The target was CueR, a helix-turn-helix transcriptional regulator from Gammaproteobacteria. The site was a mostly helical surface on which exposed aromatic and aliphatic side chains lay between charged ones.

Target sequence: MNIGEAAKLTGLSDKTLRYYESIGLVSAKRSSNGYRLYTDKQIDELHFLASARQTGFTLDECKALLALLRDTNRHSRDVKAFVTDKLTKLDSQIAALSKMKQSLEQLSSRCNDNDDSQCAIIEGLSSNTLCSKEENNE

Starting design, a 70-residue minibinder: GKPSPPLRRLYEAMARVLRREGNPAAAEFERLLAEDKDIATFIKFFGKNGIDPEDFEEPMDAFYDDVLRQ

In silico complex, binder last:
């Protein structure tokens, strides 16, 4: 399968596929005429990469996952452990974002629909208020 | 392995973008380039700093043209 067909099937651009080759992540085979040919296994790897990147895995994490996938004796349990670790990291990120959302909800609830310009959200986020807090010990 | 010349030029172009934008990671990236580090080091650095080469449209376009000239 040529690079153009691989790009279409995987949703990756030709630029991305050439970058992945240049960093040694997935390297196309060469035909007898010198054209890039992706094997069926490499297309599966590229599909996996496209999905993992959309899920939020970094390229470093994807490199580790591909190494596990290519290890025929261990990749099932090792892949599950790697994904479980990523899920734990995602849970931490979600918790941090939830805490931030809760803080904004509390500020919003103290800033009713009044006609005055005084609003807890504005006061809480104001650079003057933040500057005062920063100067006072932060 | 070490970055090929086109890949190194991509990373140098990215470093210039980060420096221009005032990204605090620019200094470490420039140091890694000066030290001629391996590709694996750069990929780890990118992940650590939330840097994605695929988001650098102009450097990636130049890289693509560079690779095609080979």
């Amino acid at each position: 399968m040529n690079i153009g067909e691989a790009a279409k099937l995987t949703g990756l651009s030709d630029k991305t596929l050439r970058y992945y080759e240049s960093i040694g992540l997935v390297s196309a085979k060469r035909s007898s005429n010198g054209y890039r040919l992706y094997t069926d296994k490499q297309i599966d790897e590229l599909h996996f990469l496209a999905s993992a990147r959309q899920t939020g895995f970094t390229l470093d994490e994807c490199k580790a996952l591909l190494a596990l996938l290519r290890d025929t004796n261990r990749h099932s349990r090792d892949v599950k452990a790697f994904v479980t670790d990523k899920l734990t990291k995602l849970d931490s990120q979600i918790a941090a974002l939830s805490k931030m959302k809760q803080s904004l909800e509390q500020l919003s609830s103290r800033c009713n629909d009044n006609d005055d310009s005084q609003c807890a959200i504005i006061e809480g986020l104001s650079s003057n208020t933040l500057c005062s807090k920063e100067e006072n010990n932060e | 392995g070490k970055p090929s010349p086109p890949l190194r030029r991509l990373y140098e172009a990215m470093a210039r973008v980060l420096r221009r934008e005032g990204n605090p990671a620019a200094a470490e990236f420039e140091r890694l380039l000066a030290e001629d580090k391996d590709i694996a080091t750069f990929i780890k650095f990118f992940g650590k700093n939330g840097i994605d080469p695929e988001d650098f449209e102009e450097p990636m376009d130049a890289f693509y043209d560079d690779v095609l000239r080979q």

All structures and effects on binding described here were computed, and none has been tested by experiment.

In the starting model, target Y19 was surrounded by binder L7, L10 and Y11 from helix 1, P53 from a loop, and M60 and F63 from helix 4. Binder helix 3 rested against target I23, L59 and D60, while acidic binder residues paired with target K15 and R53. Each mutant was made from, and compared with, the best design up to that point, called the current lead. All substitutions were in the binder.

## Mutant 1

The combination of Y11→N in helix 1, K44→R in helix 3 and F63→I in helix 4 was strongly disfavored by the calculation. Y11 had packed against and hydrogen-bonded to target Y19, F63 had lain against target R18, Y19 and S22, and K44 had only grazed target D60. The mutant could not be placed reliably on the target. Removing two aromatic rings from around Y19 was a plausible cause, although the substitutions were not tested separately.

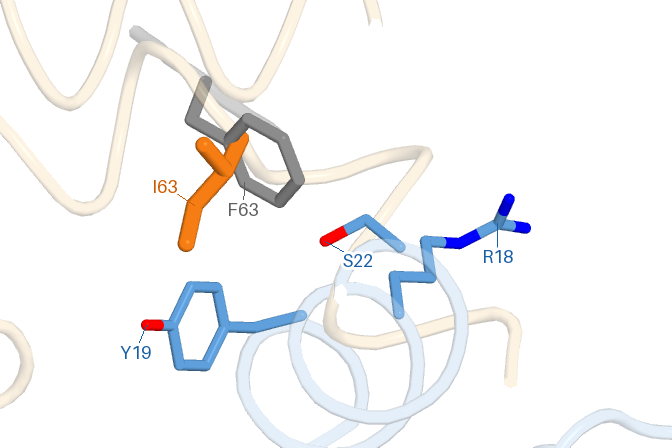
F63→I beside target R18, Y19 and S22, with the old side chain in gray, the new one in orange and target residues in blue. Here and below, any dashes link polar atoms that lie close in one sampled model; the text follows the consensus of the predictions, so the two can differ.

## Mutant 2

Y11→L, I43→H and M60→T, in helices 1, 3 and 4, were together heavily disfavored, and no dependable complex emerged. Leucine could not supply the hydrogen bond from Y11 to target Y19. I43 had contacted target I23, L59 and D60, and M60 had contacted target K15 and Y19, so the more polar histidine and threonine may also have spoiled nonpolar packing.

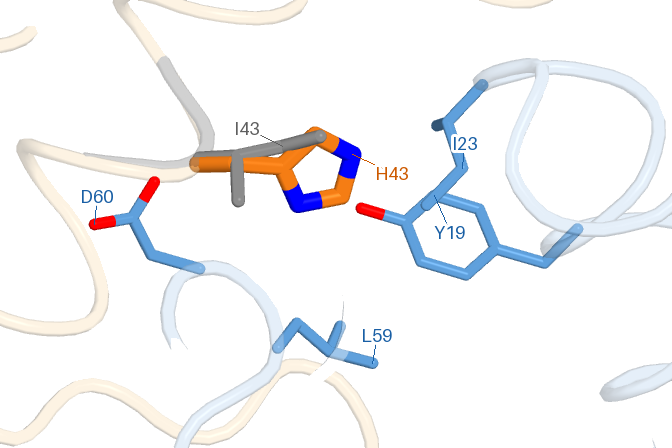
I43→H with target Y19, I23, L59 and D60.

## Mutant 3

Pairing F46→V in helix 3 with F63→M in helix 4 was disfavored, and the starting design remained the current lead. F46 had made only marginal contact with target Y19, whereas F63 had covered target R18, Y19 and S22. The new binding geometry was uncertain. Both replacements were still hydrophobic, which suggested that size or ring shape mattered at one or both positions.

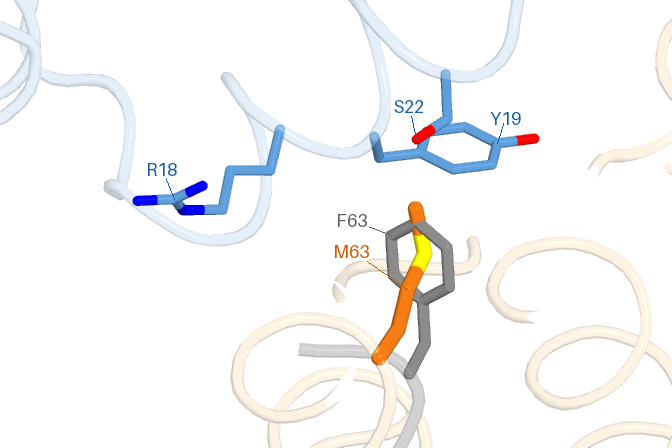
F63→M next to target R18, Y19 and S22.

## Mutant 4

A40→D, in helix 3, was favored by the calculation, and this mutant became the current lead. Alanine had scarcely reached target K63, but aspartate formed a salt bridge with it. Because the substitution was made alone, the gain could be assigned to it. The likely reason was that it gave a nearby lysine an opposite charge without giving up any substantial packing.

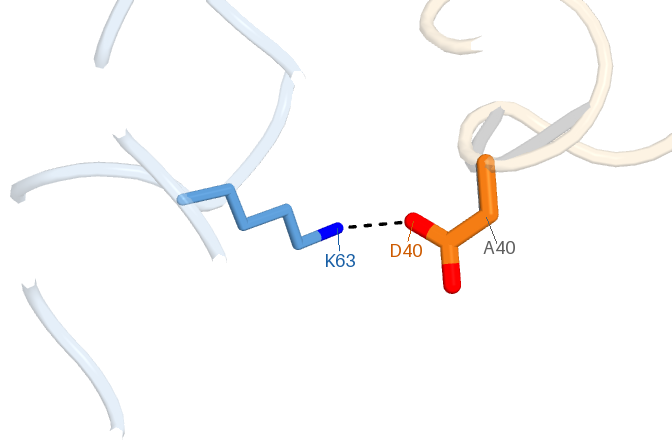
A40→D and target K63.

## Mutant 5

V67→D, in helix 4, was neither favored nor disfavored and was not retained. A light contact with target R18 gave way to salt bridges with target R18 and R36. Elsewhere, binder K44 came to rest against target D60, and binder Y64 lost a hydrogen bond that it made to target D14 in the current lead. That loss, or the cost of stripping water from the charged groups, may have offset the new pairing.

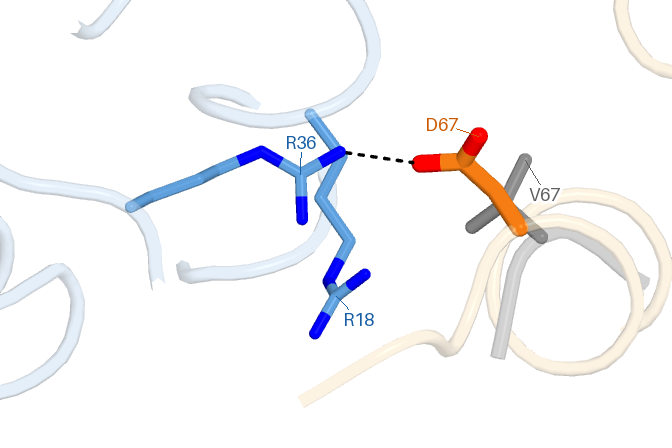
V67→D with target R18 and R36.

## Mutant 6

The adjacent loop substitutions P53→S and E54→K were disfavored by a wide margin. P53 had sat against target Y19, and E54 had made a hydrogen bond to target Y20 and a salt bridge to target R53. No trustworthy arrangement was found for the mutant. Lysine would be expected to repel R53, and serine would make the loop more flexible and more polar, so either could have contributed.

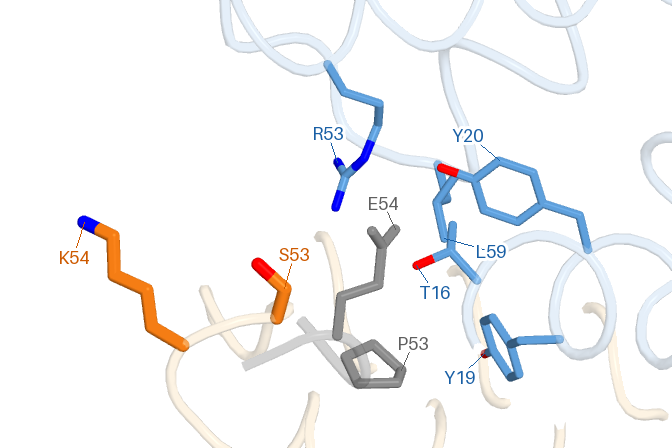
P53→S and E54→K among target T16, Y19, Y20, R53 and L59.

## Mutant 7

With I39→V in helix 3 and D61→L in helix 4, the design was strongly disfavored and its position on the target became uncertain. I39 had packed against target I23, and D61 had formed a salt bridge with target K15. Valine has a shorter reach than isoleucine and leucine carries no charge, so both interactions may have suffered, in unknown proportion.

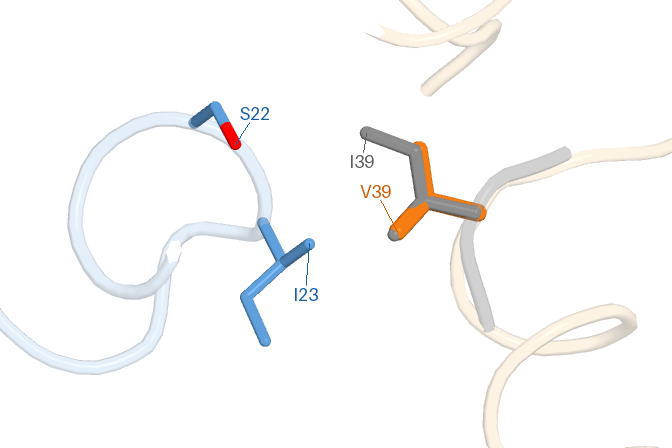
I39→V beside target S22 and I23.

## Mutant 8

A13→S in helix 1, D40→A in helix 3 and L68→A in helix 4 were sharply disfavored as a set, with no reliable bound model. The reversion at position 40 removed the charge that paired with target K63. A13 had no persistent target contact, and L68 had only brushed target R18. These contacts did not explain the size of the decline, since the starting design had formed a defined interface with A40.

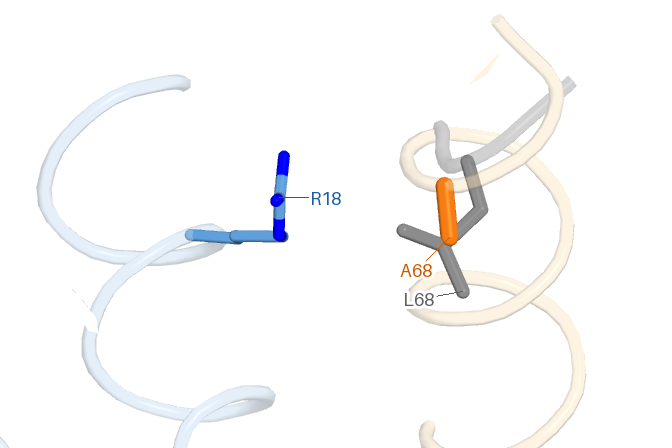
L68→A near target R18.

## Mutant 9

For V67→A and L68→E, near the end of helix 4, the calculation was essentially indifferent, and the current lead was kept. Both positions touched target R18 only lightly before and after, and the new glutamate formed no salt bridge. The hydrogen bond from binder Y64 to target D14 was again lost. This end of the helix appeared tolerant of change, but simply placing an acid near an arginine brought no evident benefit.

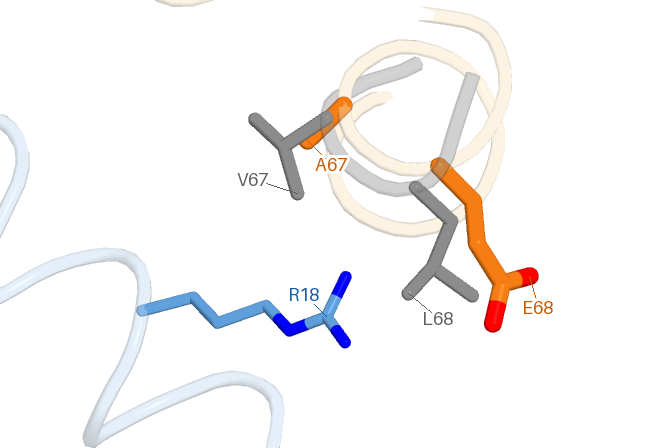
V67→A and L68→E with target R18.

## Mutant 10

I43→K, in helix 3, was strongly disfavored on its own. Isoleucine had fitted against target I23, L59 and D60, whereas the lysine mutant had no well-defined placement. Although lysine might in principle have paired with D60, its charge would also have lain beside the nonpolar I23 and L59. The result suggested that this position needed a hydrophobic side chain more than a complementary charge.

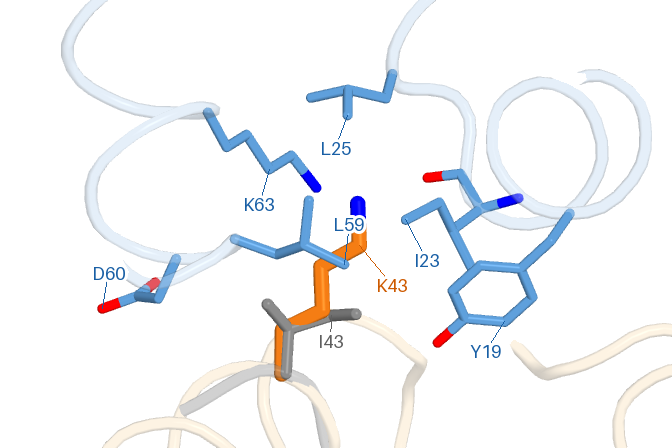
I43→K among target Y19, I23, L25, L59, D60 and K63.

## Mutant 11

Introducing I39→Y into helix 3 gave a heavily disfavored design. The isoleucine had leaned on target I23, and no credible complex was obtained with tyrosine. A long, rigid ring ending in a hydroxyl group probably fitted poorly in a space suited to a compact aliphatic side chain.

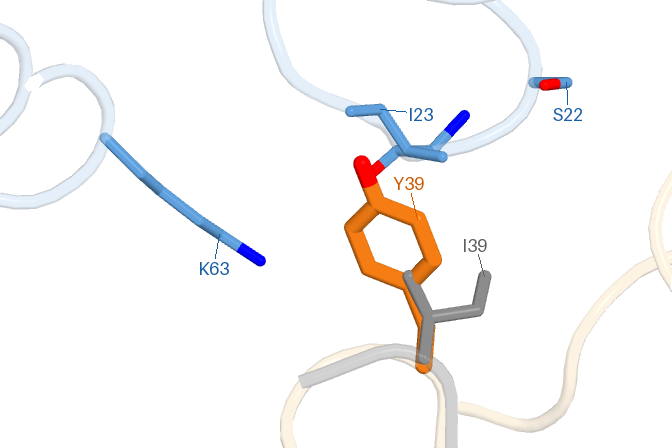
I39→Y with target S22, I23 and K63.

## Mutant 12

The single substitution Y64→Q, in helix 4, was strongly disfavored by the calculation. Y64 had lain across target D14, K15 and R18 and hydrogen-bonded to D14, but the contacts of glutamine could not be established. Mutants 5 and 9 had lost that hydrogen bond with little net effect. The more important contribution was therefore probably the ring, whose broad face can pack along lysine and arginine side chains.

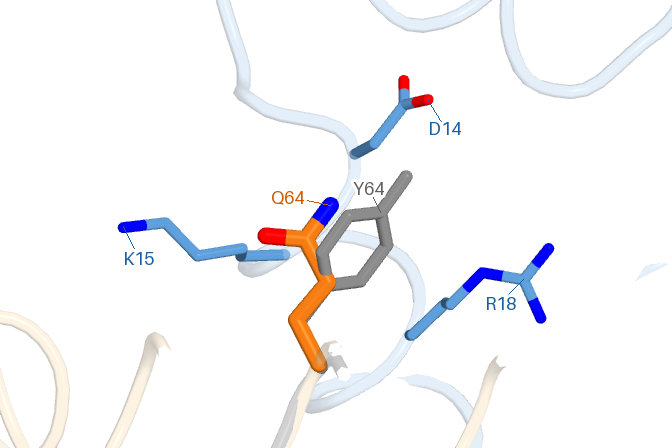
Y64→Q beside target D14, K15 and R18.

## Mutant 13

L10→E in helix 1, K44→I in helix 3 and E57→K in helix 4 were jointly disfavored by a large margin, leaving the binding mode unresolved. L10 had packed against target Y19, while K44 had just reached target D60 and E57 had no consistent target partner. A carboxylate in the nonpolar surroundings of Y19 was the most obvious liability, but the other two charge changes could not be excluded.

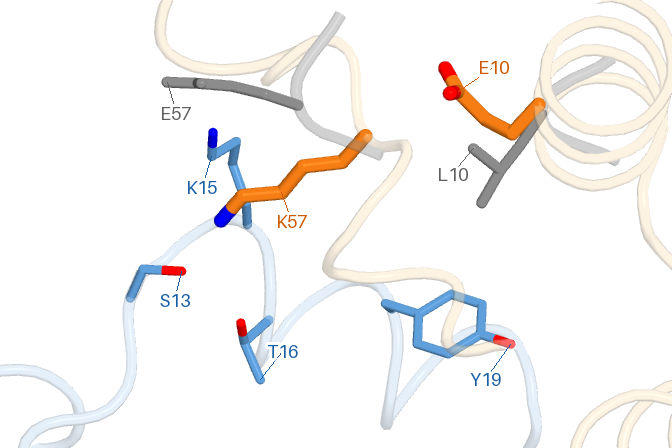
L10→E and E57→K with target S13, K15, T16 and Y19.

## Mutant 14

Combining D52→R in the loop with M60→Y and F63→Y in helix 4 was strongly disfavored, and the mutant did not dock convincingly. D52 had formed a salt bridge with target R53, which arginine would tend to repel. M60 had contacted target K15 and Y19, and F63 target R18, Y19 and S22. Two bulkier tyrosines may have crowded that region, though their effect was inseparable from the charge reversal.

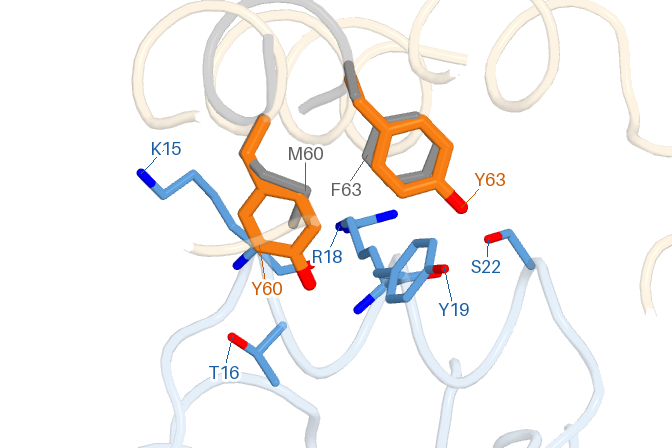
M60→Y and F63→Y with target K15, T16, R18, Y19 and S22.

## Mutant 15

F46→M in helix 3, P53→M in the loop and F63→Y in helix 4 produced a sharply disfavored mutant whose interface could not be modeled with confidence. All three original residues had bordered target Y19, F46 only loosely. Reshaping several sides of this enclosure at once may have disrupted its fit. F63→Y was shared with mutant 14, but neither mutant isolated it.

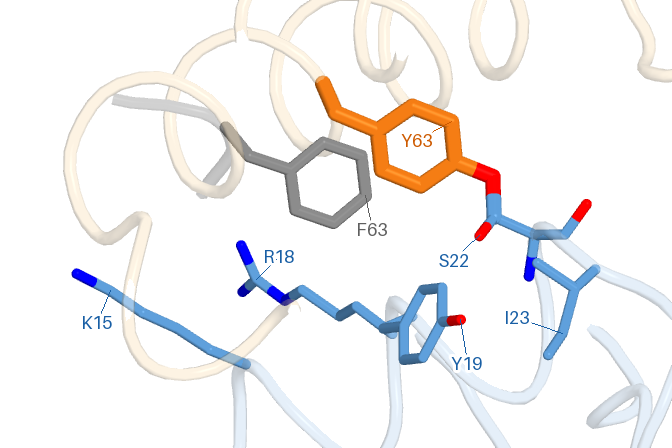
F63→Y near target K15, R18, Y19, S22 and I23.

## Mutant 16

When L7→R in helix 1 was joined with I43→F in helix 3, the calculation strongly disfavored the result, and mutant 4 remained the current lead. L7 had packed against target Y19, S22 and I23, and I43 against target I23, L59 and D60. With no reliable structure for the mutant, the cause could only be inferred: arginine may have buried a charge, and phenylalanine may have been too large.

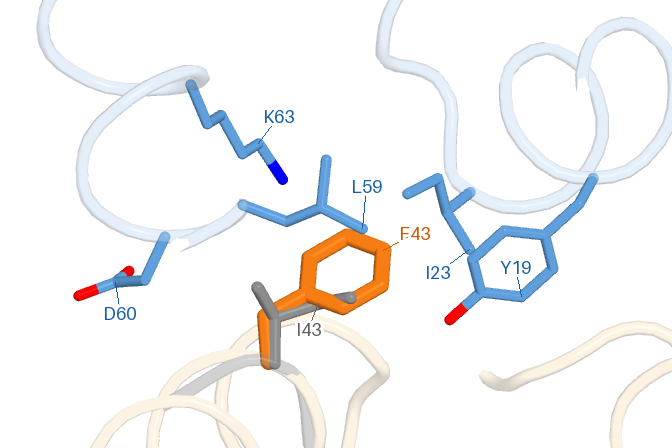
I43→F among target Y19, I23, L59, D60 and K63.

## Mutant 17

F29→L in helix 2 and D55→Q in the loop were favored together, and both were carried into the current lead. Neither position made a sustained contact with the target before or after, so the contacts did not account for the gain. An indirect effect on the binder's fold or loop conformation was possible.

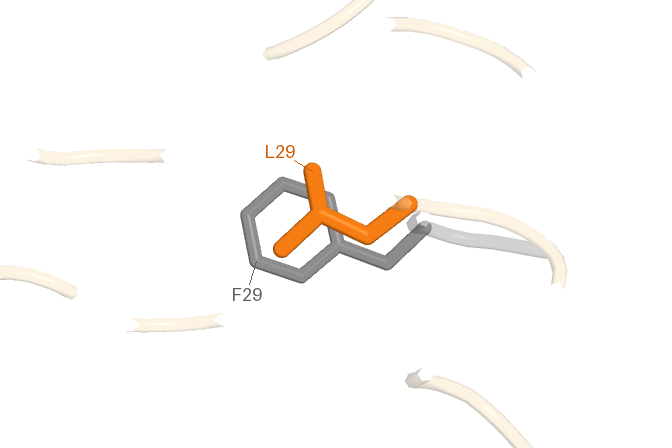
F29→L, with no target residue close enough to be drawn.

## Mutant 18

I43→L and G47→D in helix 3, with V67→E in helix 4, were favored by the calculation, and all three were retained. L43 stayed against target D60 but no longer packed against target I23 or L59. Where glycine had hardly met target T58, D47 packed against it and formed a hydrogen bond, although it lay close to the like charges of target D60 and E61. E67 preserved packing against target R18 and added salt bridges to target R18 and R36.

Elsewhere, binder E54 gained packing against target Y19, binder Y11 lost its packing there, and binder Y64 lost its hydrogen bond to target D14. The new polar interactions may have outweighed these losses, but no single substitution could be credited. In particular, aspartate at position 67 had bridged the same arginines in mutant 5 without a net gain.

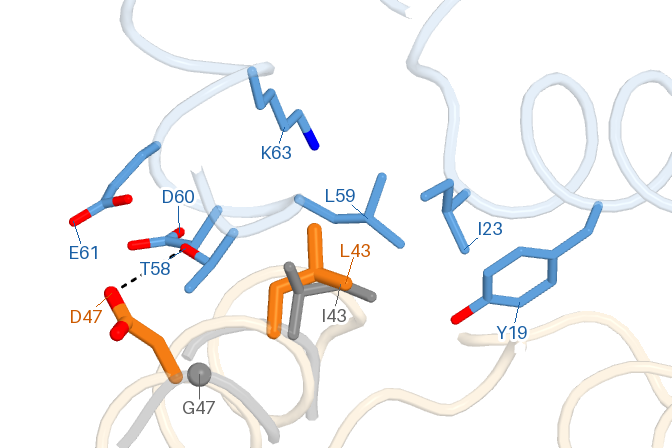
I43→L and G47→D with target Y19, I23, T58, L59, D60, E61 and K63.

## Final design

Mutant 18 was the best design overall and carried F29→L, A40→D, I43→L, G47→D, D55→Q and V67→E. It was strongly favored over the starting design, and its interface was predicted with confidence.

Final sequence: GKPSPPLRRLYEAMARVLRREGNPAAAELERLLAEDKDIDTFLKFFDKNGIDPEQFEEPMDAFYDDELRQ

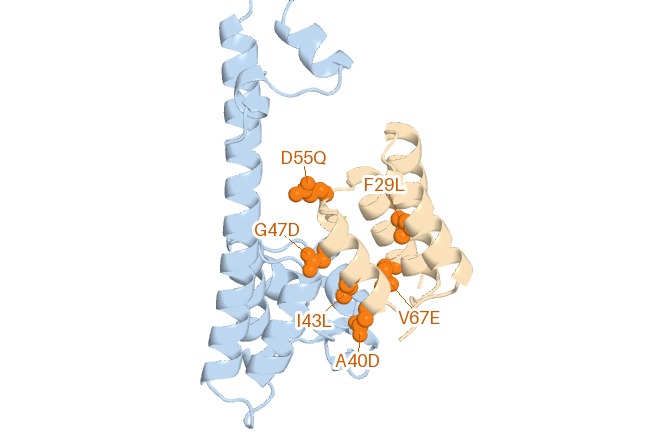
The whole final complex, with the target in pale blue, the binder in pale orange and the side chains that differ from the start as orange spheres.

## What the predictions favored

The predictions favored a close-fitting, largely hydrophobic enclosure for target Y19, built from binder L7, L10, P53, M60 and F63, with Y11 supplying a hydrogen bond. These positions were changed only in combinations, so the evidence applied to the group. Single substitutions gave more direct support for an aromatic ring at binder position 64, against target D14, K15 and R18, and for aliphatic side chains at binder positions 39 and 43. Isoleucine suited position 39, and either isoleucine or leucine was accommodated at 43.

Around this core, the favored designs placed acids opposite the target's basic residues: binder D40 with target K63, D52 and E54 with target R53, D61 with target K15, and E67 with target R18 and R36. Only D40 was shown to improve the prediction by itself. The final model also paired binder K44 with target D60 and binder D47 with target T58.

The calculations argued against lysine at binder position 43, tyrosine at 39 and glutamine at 64. Less directly, they argued against adding charge to or reshaping the hydrophobic side chains around target Y19, and against placing positive residues opposite target R53. New salt bridges were best added where existing packing was preserved, and they did not guarantee better predicted binding.